# Antibody Fv mutations against a Vibrio EfeO-type cupredoxin-like protein

Target, an EfeO-type cupredoxin-like domain-containing protein from Vibrio: MVNWAKQWAVIALLMASGVAQANIHQWKETEYQTYSDKTHVKFKLINKFSKTAPFYVRIDDKKFPNKLMLSPDQEIELDITFDTPPGITSVKHVCTLMITGEENDYETCTKLTFKRY

Starting Fv, numbered sequentially along each chain: VH: DVQLQESGPSLVKPSQTLSLTCSVTGDSSSILFWSWIRKFPGNRLEYMGYVDSDGDAGYNPSLKSRISITRDTSKNQYYLDLNSVTTEDTATYYCANGDLDYWGQGTLVTVSA VL: DIVLTQSPATLSVTPGNSVSLSCRASQSISNFLHWYQQKSHESPRLLIKAVSTLESGIPSRFSGSGSGTDFTLSINSVETEDFGMYFCQQSTDSHTTFGGGTKLEIK

The two are predicted to dock like this:
């Protein structure tokens, strides 16, 4: 018998945040320790929505006007370089906005932390 | 499926404001960003900035003190204002979407006394 | 700012031959590198998006490759309609930049 209560909890979470779960970030790490003034990070953006949709990237207040068109289940690896000045902890929010073509659009954000020595 | 057309003056005097309009026809419902680009004599392209569907704008740092990009969604029009022009602003001006895959035909603006 | 350096500035070619156009970025960029063609008296036309994705309606003789700082547009068996300016463009940060262009002309 597979964990029936866990299956119900997973279904309920997916239903409660279904569209948010369709705009998926996969990060290997979100907290970095670095000795460099520039830190290169990668993540996968995945479209789990039922339709092909455009995705827009935003890093903190900086919007990227080019769209990424992803079909259902398509993923793309994004490679981003951050300035990480010495002696401080840098905090960055990497966000993607999925355009549904319907009443609401949905944004998923990931917080990154860089401790520069 | 989407057509863009620039309109405005072809001749502007130094120190004046250059004002251009981008008129959009066709199905633009999926386009969220509208950009202005210019091409100088000598074929150099410069991205000037954008305005998005929320009315937020982002500008080329070299122009930030004198550029404004705005929109009127009821008219499906997007505007470029470039203040205090000089002869170095002589260029062909293009409007485009954020991906730069839909471009207007371009309009030559000459800045001359 | 990310500076894109295109080389050569001018490339003379006999139709039927193949060419490669270079775009070098001043820092590493991901797949946010695009290629445009502009013929005389026309607007720029997107050829290749995201390094290697050919836009709809663009002939298969065009291809793109590269990563990091070095990117290449290749035209296999150049045709007379291919002559004109070619620009690379990056969209890695909020300030988009273009390369200085390569002029492809008949030899």
């Amino acid at each position: 018998m597979v964990n029936w209560a866990k299956q119900w909890a997973v279904i309920a979470l997916l239903m409660a945040s279904g569209v948010a779960q369709a705009n998926i970030h996969q990060w290997k790490e979100t907290e970095y320790q670095t000795y460099s003034d520039k830190t290169h990070v990668k993540f996968k953006l995945i479209n789990k929505f039922s339709k092909t949709a455009p995705f827009y990237v935003r890093i903190d207040d900086k919007k990227f006007p080019n769209k990424l068109m992803l079909s259902p289940d398509q993923e793309i690896e994004l490679d981003i370089t951050f300035d990480t000045p010495p002696g401080i902890t840098s905090v960055k929010h990497v966000c993607t906005l999925m355009i549904t073509g319907e009443e609401n659009d949905y944004e998923t954000c990931t917080k990154l932390t860089f401790k520069r020595y | 499926d989407v057509q863009l057309q620039e309109s405005g003056p072809s001749l502007v005097k130094p120190s004046q404001t250059l004002s251009l309009t981008c008129s959009v026809t066709g199905d633009s419902s999926s386009i969220l960003f509208w950009s202005w680009i210019r091409k100088f004599p000598g074929n150099r392209l410069e991205y000037m900035g954008y305005v998005d569907s929320d009315g937020d704008a982002g500008y080329n740092p070299s122009l930030k003190s004198r550029i404004s990009i705005t929109r009127d969604t009821s008219k499906n029009q997007y505007y470029l204002d470039l203040n205090s022009v000089t002869t170095e602003d002589t260029a062909t001006y293009y409007c485009a979407n954020g991906d730069l895959d839909y471009w207007g035909q371009g309009t030559l603006v000459t800045v001359s006394a | 700012d990310i500076v894109l350096t295109q080389s050569p500035a001018t490339l003379s070619v006999t139709p039927g031959n193949s060419v490669s156009l270079s775009c070098r970025a001043s820092q590493s960029i991901s797949n946010f590198l695009h290629w445009y063609q502009q013929k005389s008296h026309e607007s720029p036309r997107l050829l290749i998006k995201a390094v290697s994705t050919l836009e709809s309606g663009i002939p298969s003789r065009f291809s793109g490759s590269g990563s990091g700082t070095d990117f290449t547009l290749s035209i296999n068996s150049v045709e007379t309609e291919d002559f004109g300016m070619y620009f690379c463009q990056q969209s890695t940060d909020s300030h988009t930049t273009f390369g200085g262009g390569t002029k492809l002309e008949i030899k």

All structures and effects on binding here are a prediction model's estimates, plausible but never measured.

## Heavy-chain D99→S and light-chain S94→W

Swap in heavy-chain D99→S and light-chain S94→W, and the Fv ends up a weaker predicted binder. In the starting template, heavy-chain D99 in CDR-H3 forms a salt bridge with target K67 and hydrogen-bonds to its backbone, while light-chain S94 in CDR-L3 only grazes target K62 through F64. The variant cannot be placed reliably, so lost charge pairing and tryptophan's bulk both remain possible causes.

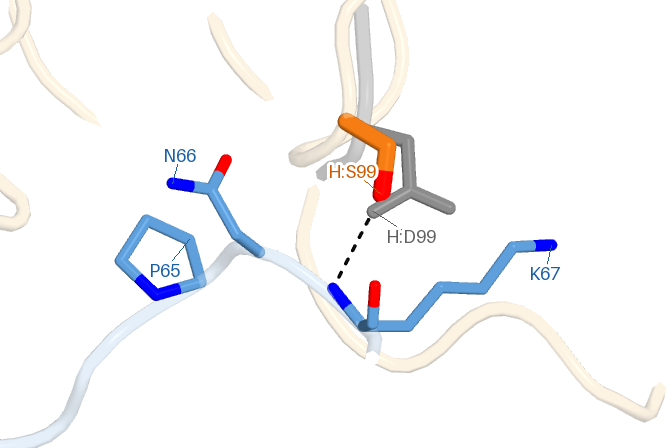
Heavy-chain D99→S beside target P65, N66 and K67, with the old side chain gray, the new one orange and target residues blue. Here and below, any dashes link polar atoms that lie close in one sampled model; the text goes by what most predictions agree on, which may be fewer bonds.

## Heavy-chain L32→Q and D99→Y, light-chain S91→N

What heavy-chain L32→Q and D99→Y with light-chain S91→N do, basically, is reduce predicted binding. In the template, heavy-chain L32 in CDR-H1 rests against target Y56 and I99, and light-chain S91 in CDR-L3 against target N66. Glutamine may be too polar for the leucine's patch, and tyrosine cannot form the salt bridge to target K67. No dependable structure emerges to check either idea.

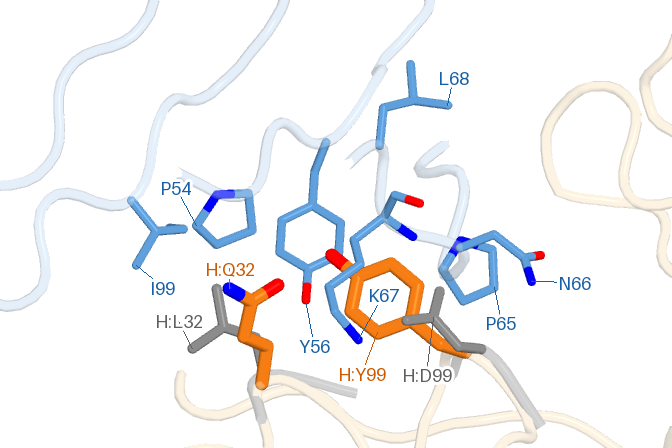
Heavy-chain D99→Y and L32→Q, overlaid on the template's pose near target Y56, K67 and I99.

## Heavy-chain G98→F and light-chain T96→Q

Heavy-chain G98→F and light-chain T96→Q, when placed in the template, shift computed binding unfavorably. The backbone of heavy-chain G98 hydrogen-bonds to target N66, which light-chain T96 merely brushes. The larger side chains may not fit here, though the variant's placement is uncertain.

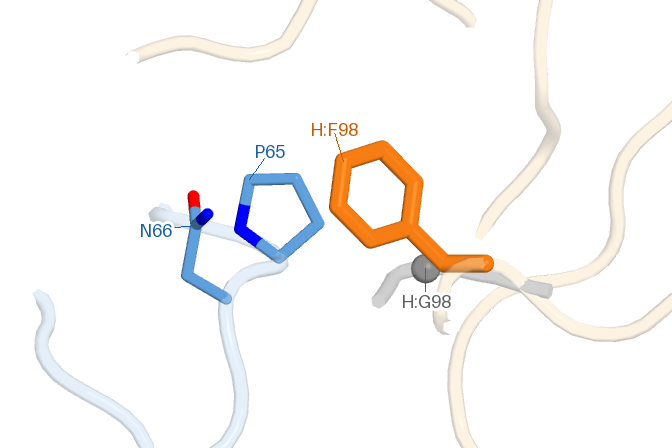
Heavy-chain G98→F beside target P65 and N66.

## Light-chain I29→G and D93→P

The model says light-chain I29→G with D93→P strengthens the interface. In CDR-L3, D93 hardly reaches target F64, whereas proline settles against target I59 and F64, a nonpolar surface that plausibly suits its ring better than a carboxylate. In CDR-L1, I29 has no lasting contact and glycine just skims target D79.

Light-chain F32 and S91 also gain packing against target F64, while light-chain S30 loses its packing against target D79. Neither mutation is isolated, and both enter the template.

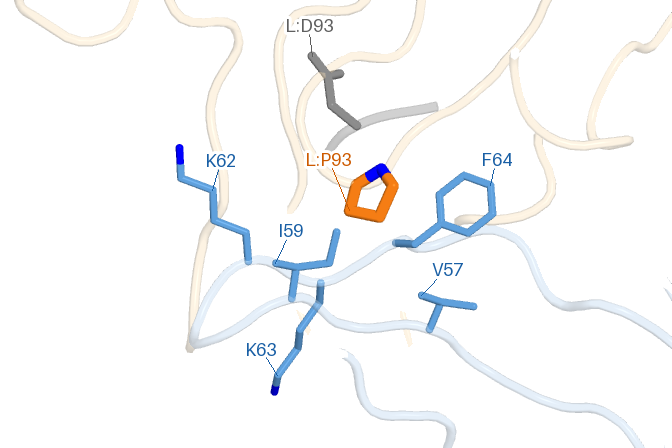
Light-chain D93→P among target V57, I59 and F64.

## Light-chain S28→Q and S30→P

Logging light-chain S28→Q and S30→P. Predicted affinity: worsened. In CDR-L1, glutamine gives up the serine's faint contact with target D79 and T81, and proline, replacing an unengaged serine, only brushes target I76.

The cost may lie elsewhere. Heavy-chain D56 loses its salt bridge to target K63, heavy-chain G98 loses its hydrogen bond to target N66, and target F64 trades light-chain F32 for heavy-chain F33.

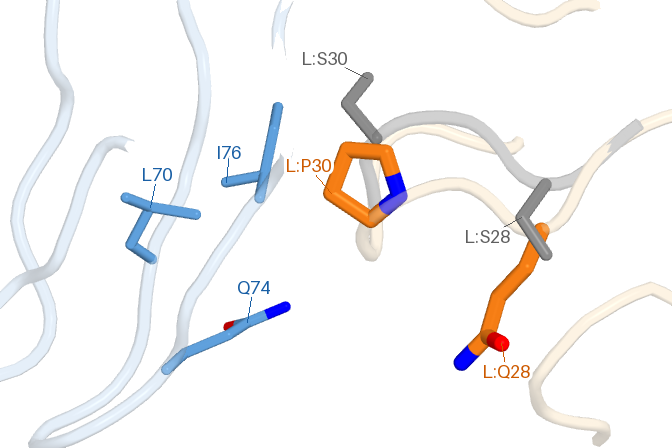
Light-chain S28→Q and S30→P near target L70, Q74 and I76, with the template overlaid on the new pose.

## Heavy-chain D99→R and light-chain S30→L

With heavy-chain D99→R and light-chain S30→L, the modelled grip on the target is far looser than before. No trustworthy pose results. Light-chain S30 has no stable contact to lose, so the likelier cause is arginine putting a positive charge where aspartate pairs with target K67.

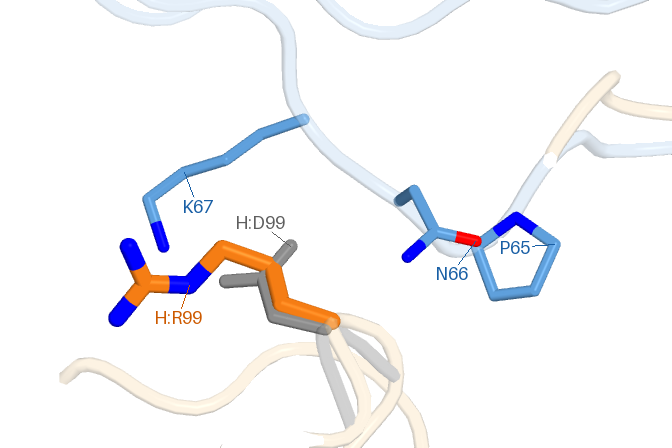
Heavy-chain D99→R, overlaid on the template's pose beside target P65, N66 and K67.

## Heavy-chain F33→I, light-chain S30→N and P93→V

Swap in heavy-chain F33→I with light-chain S30→N and P93→V, and the predicted result is a much weaker binder. Heavy-chain F33 in CDR-H1 lies against target Y56, K63 and P65. Light-chain P93 covers target I59 and F64, while light-chain S30 is free. Isoleucine and valine are still nonpolar, so ring shape may matter, but the complex is too uncertain to tell.

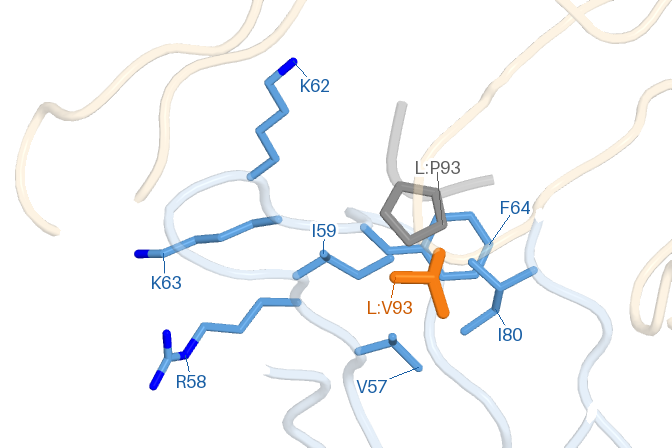
Light-chain P93→V, overlaid on the template's pose near target I59, F64 and I80.

## Heavy-chain F33→Y and light-chain Q27→E

What heavy-chain F33→Y and light-chain Q27→E do is sharply reduce expected binding. Tyrosine adds a hydroxyl to the ring that meets target Y56, K63 and P65, and glutamate adds charge where glutamine grazes target H40 and T81. Burying that hydroxyl could be costly, though without a reliable pose this is conjecture.

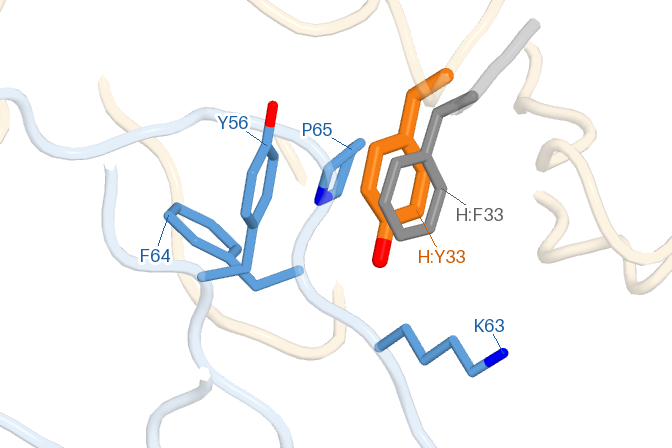
Heavy-chain F33→Y beside target Y56, K63, F64 and P65.

## Light-chain S30→P and S91→E

Light-chain S30→P and S91→E, once in the template, shift predicted binding favorably. The pose moves, and proline turns an idle position into one nestled against target V57, F64 and I80. Glutamate keeps the serine's packing against target F64 but not its hydrogen bond to target N66. Light-chain S28 now presses on target D79 and hydrogen-bonds to target T81, including backbone to backbone. Heavy-chain G98 loses its bond to target N66, and light-chain F32 leaves target F64.

The same proline misses this hydrophobic patch when paired with light-chain S28→Q, so its value seems to depend on the accompanying residues. Both mutations join the template.

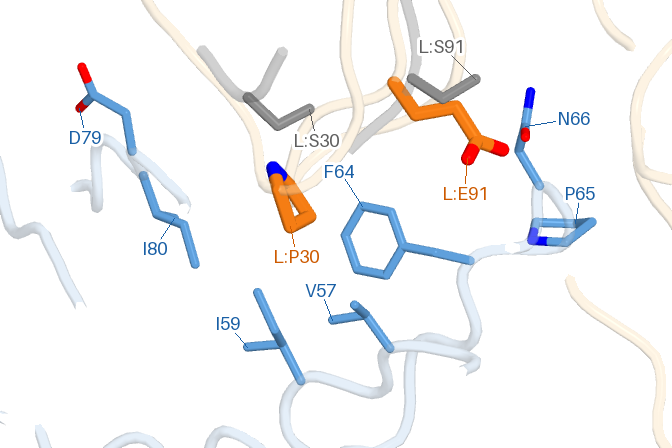
Light-chain S30→P and S91→E near target V57, F64, N66 and I80, with the previous template overlaid on the new pose.

## Heavy-chain G58→D and light-chain S28→T

The model says heavy-chain G58→D with light-chain S28→T greatly weakens the interface. The CDR-H2 aspartate gains a salt bridge to target K62 where glycine has no regular partner, and heavy-chain D54 gains one to target K63. Threonine, however, loses the serine's hydrogen bonds to target D79 and T81. Light-chain G29 loses its backbone bond to target D79, and light-chain P30 leaves target V57 and I80. The new contacts apparently cannot offset CDR-L1 loosening from the target strand.

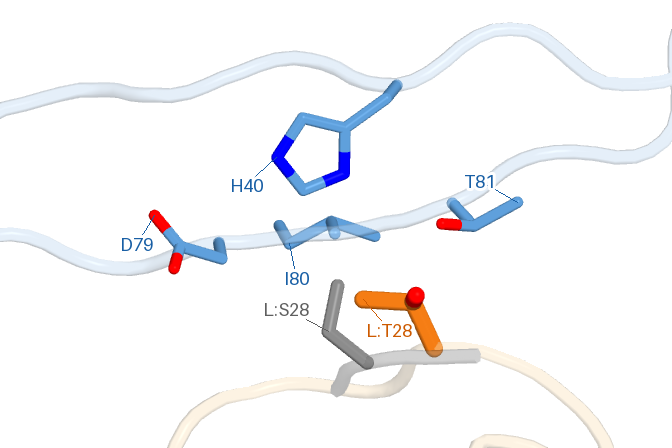
Light-chain S28→T beside target H40, D79, I80 and T81.

## Light-chain S28→T, T92→G and T96→D

Logging light-chain S28→T, T92→G and T96→D. Predicted affinity: improved. Light-chain D96 turns a glancing contact with target K62 into a salt bridge, while light-chain position 92 skims target K62 and F64 both before and after. Here light-chain T28 keeps the packing against target D79 and hydrogen bonding to target T81, so threonine itself appears compatible with the strand.

New hydrogen bonds link light-chain Q27 to target K38, and light-chain N31 and E91 to the backbone of target N66, though light-chain P93 slips off target I80. The credit cannot be divided, and all three mutations enter the template.

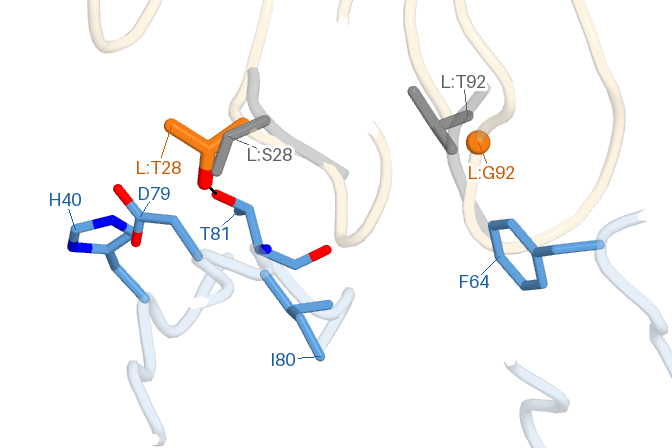
Light-chain S28→T and T92→G near target F64, D79 and T81.

## Heavy-chain S29→V and L32→D

With heavy-chain S29→V and L32→D, the computed grip is much looser than the template's. Heavy-chain position 29 stays unengaged. Aspartate exchanges the leucine's packing against target Y56 and I99 for a hydrogen bond to target Y56 and a salt bridge to target K67. Target N66 also loses contacts with heavy-chain D99 and light-chain N31, and target D79 with light-chain T28. The polar gains probably do not repay these losses.

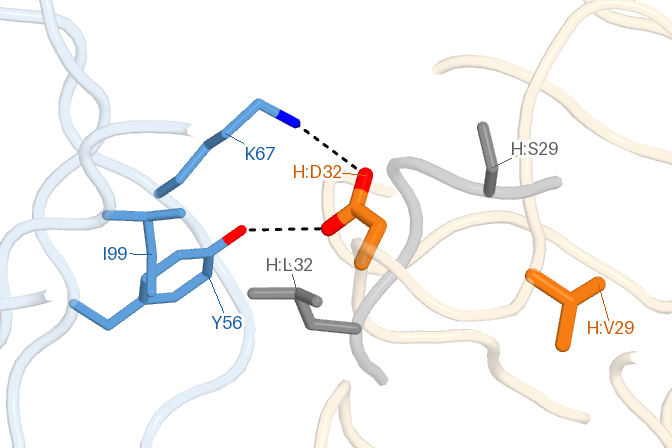
Heavy-chain L32→D and S29→V with target Y56, K67 and I99.

## Light-chain T28→I, P30→Y and P93→W

Swap in light-chain T28→I, P30→Y and P93→W, and the Fv is predicted to bind far more weakly. Tryptophan spreads over target I59, F64, D79 and I80, well beyond the proline's now marginal contacts. But isoleucine, lacking a hydroxyl, loses every hydrogen bond to target T81, even those through the backbone, and tyrosine keeps target V57 and F64 but not I80. Added bulk seems a poor substitute for a well-seated CDR-L1.

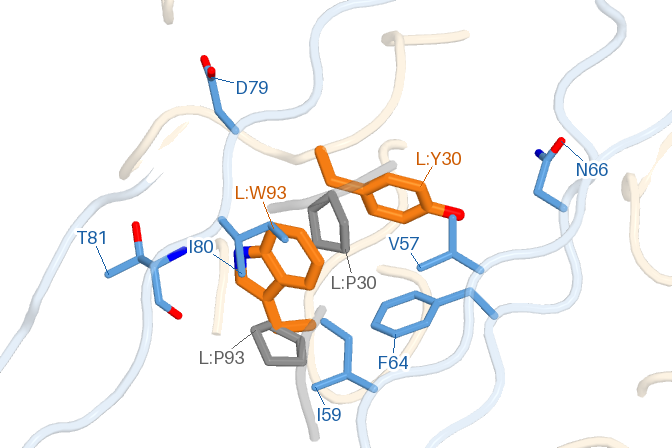
Light-chain P30→Y and P93→W among target V57, I59, F64 and I80.

## Heavy-chain L32→R, F33→Y and D99→N

What heavy-chain L32→R, F33→Y and D99→N do is cut modelled binding steeply. Arginine and tyrosine keep their predecessors' packing partners. Asparagine still bonds to the backbone of target K67 but loses the salt bridge and the packing against target N66, which also loses its bond to light-chain N31. Removing a negative charge and adding a positive one near target K67 is a plausible cause, although the tyrosine may contribute.

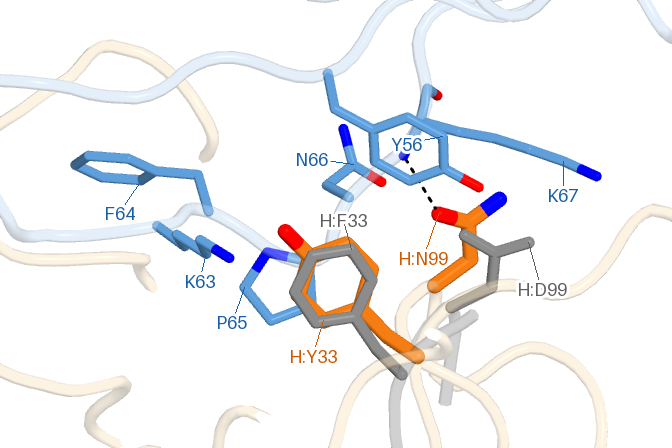
Heavy-chain F33→Y and D99→N near target Y56, K63, N66 and K67.

## Heavy-chain A57→S and G98→P

Heavy-chain A57→S and G98→P, placed in the template, shift expected binding very unfavorably. Heavy-chain A57 has no persistent contact, and heavy-chain G98 only skims target P65 and N66. The variant has no reliable pose, so contacts do not explain the drop. Proline might distort CDR-H3 next to heavy-chain D99.

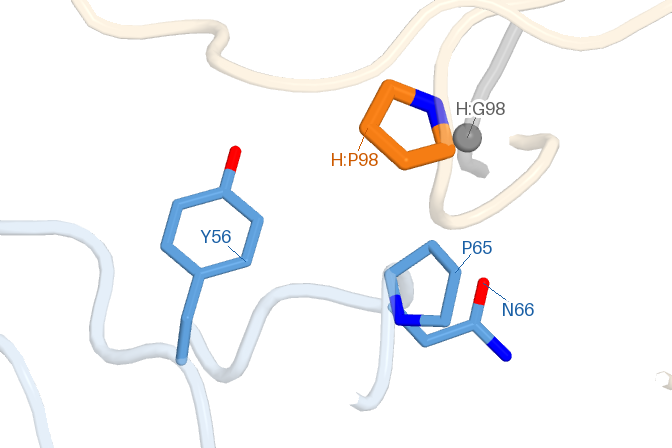
Heavy-chain G98→P beside target Y56, P65 and N66.

## Heavy-chain L32→D and light-chain V51→G

The model says heavy-chain L32→D with light-chain V51→G weakens the interface. Light-chain position 51 in CDR-L2 holds no steady contact either way. Aspartate touches and hydrogen-bonds to target Y56 but again loses the leucine's contact with target I99, suggesting that this patch prefers a nonpolar partner.

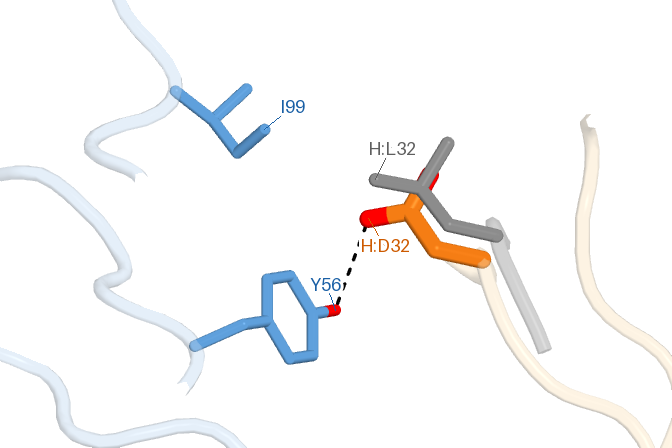
Heavy-chain L32→D beside target Y56 and I99.

## The final template and what the predictions favor

The best design carries light-chain S28→T, I29→G, S30→P, S91→E, T92→G, D93→P and T96→D, with the heavy chain unchanged. Its interface is confidently modelled, and its predicted binding is far better than the starting Fv's.

Final sequence: VH: DVQLQESGPSLVKPSQTLSLTCSVTGDSSSILFWSWIRKFPGNRLEYMGYVDSDGDAGYNPSLKSRISITRDTSKNQYYLDLNSVTTEDTATYYCANGDLDYWGQGTLVTVSA VL: DIVLTQSPATLSVTPGNSVSLSCRASQTGPNFLHWYQQKSHESPRLLIKAVSTLESGIPSRFSGSGSGTDFTLSINSVETEDFGMYFCQQEGPSHDTFGGGTKLEIK

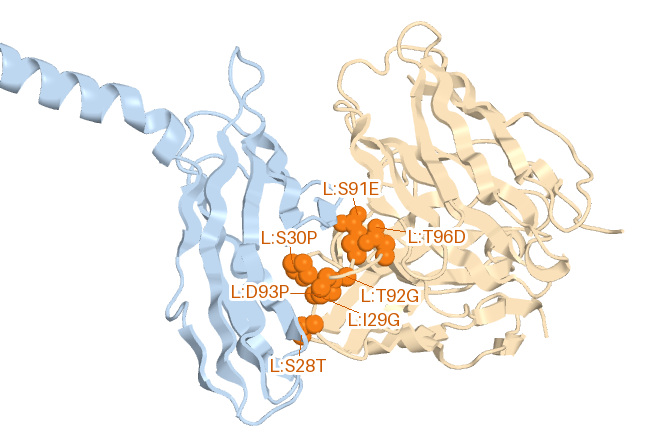
The final complex, with the target pale blue, the binder pale orange and side chains that differ from the start as orange spheres.

Every variant combines mutations, so preferences at single positions are inferences. In the light chain, the predictions favor a CDR-L1 that pairs its backbone with the target strand from D79 to T81. It has a small hydroxyl side chain at 28, glycine at 29, and proline at 30 against target V57, F64 and I80. In CDR-L3 they favor proline at 93, glutamate at 91 against target F64 and N66, and aspartate at 96 facing target K62.

In the heavy chain, they favor nonpolar L32 on target Y56 and I99, aromatic F33 and Y50 around target P65, acidic D52 and D56 at target K63, and acidic D99 at target K67. They disfavor variants that remove the charge at heavy-chain 99, replace heavy-chain G98 or F33, or make heavy-chain 32 polar, as well as those that gain salt bridges or bulk while loosening CDR-L1.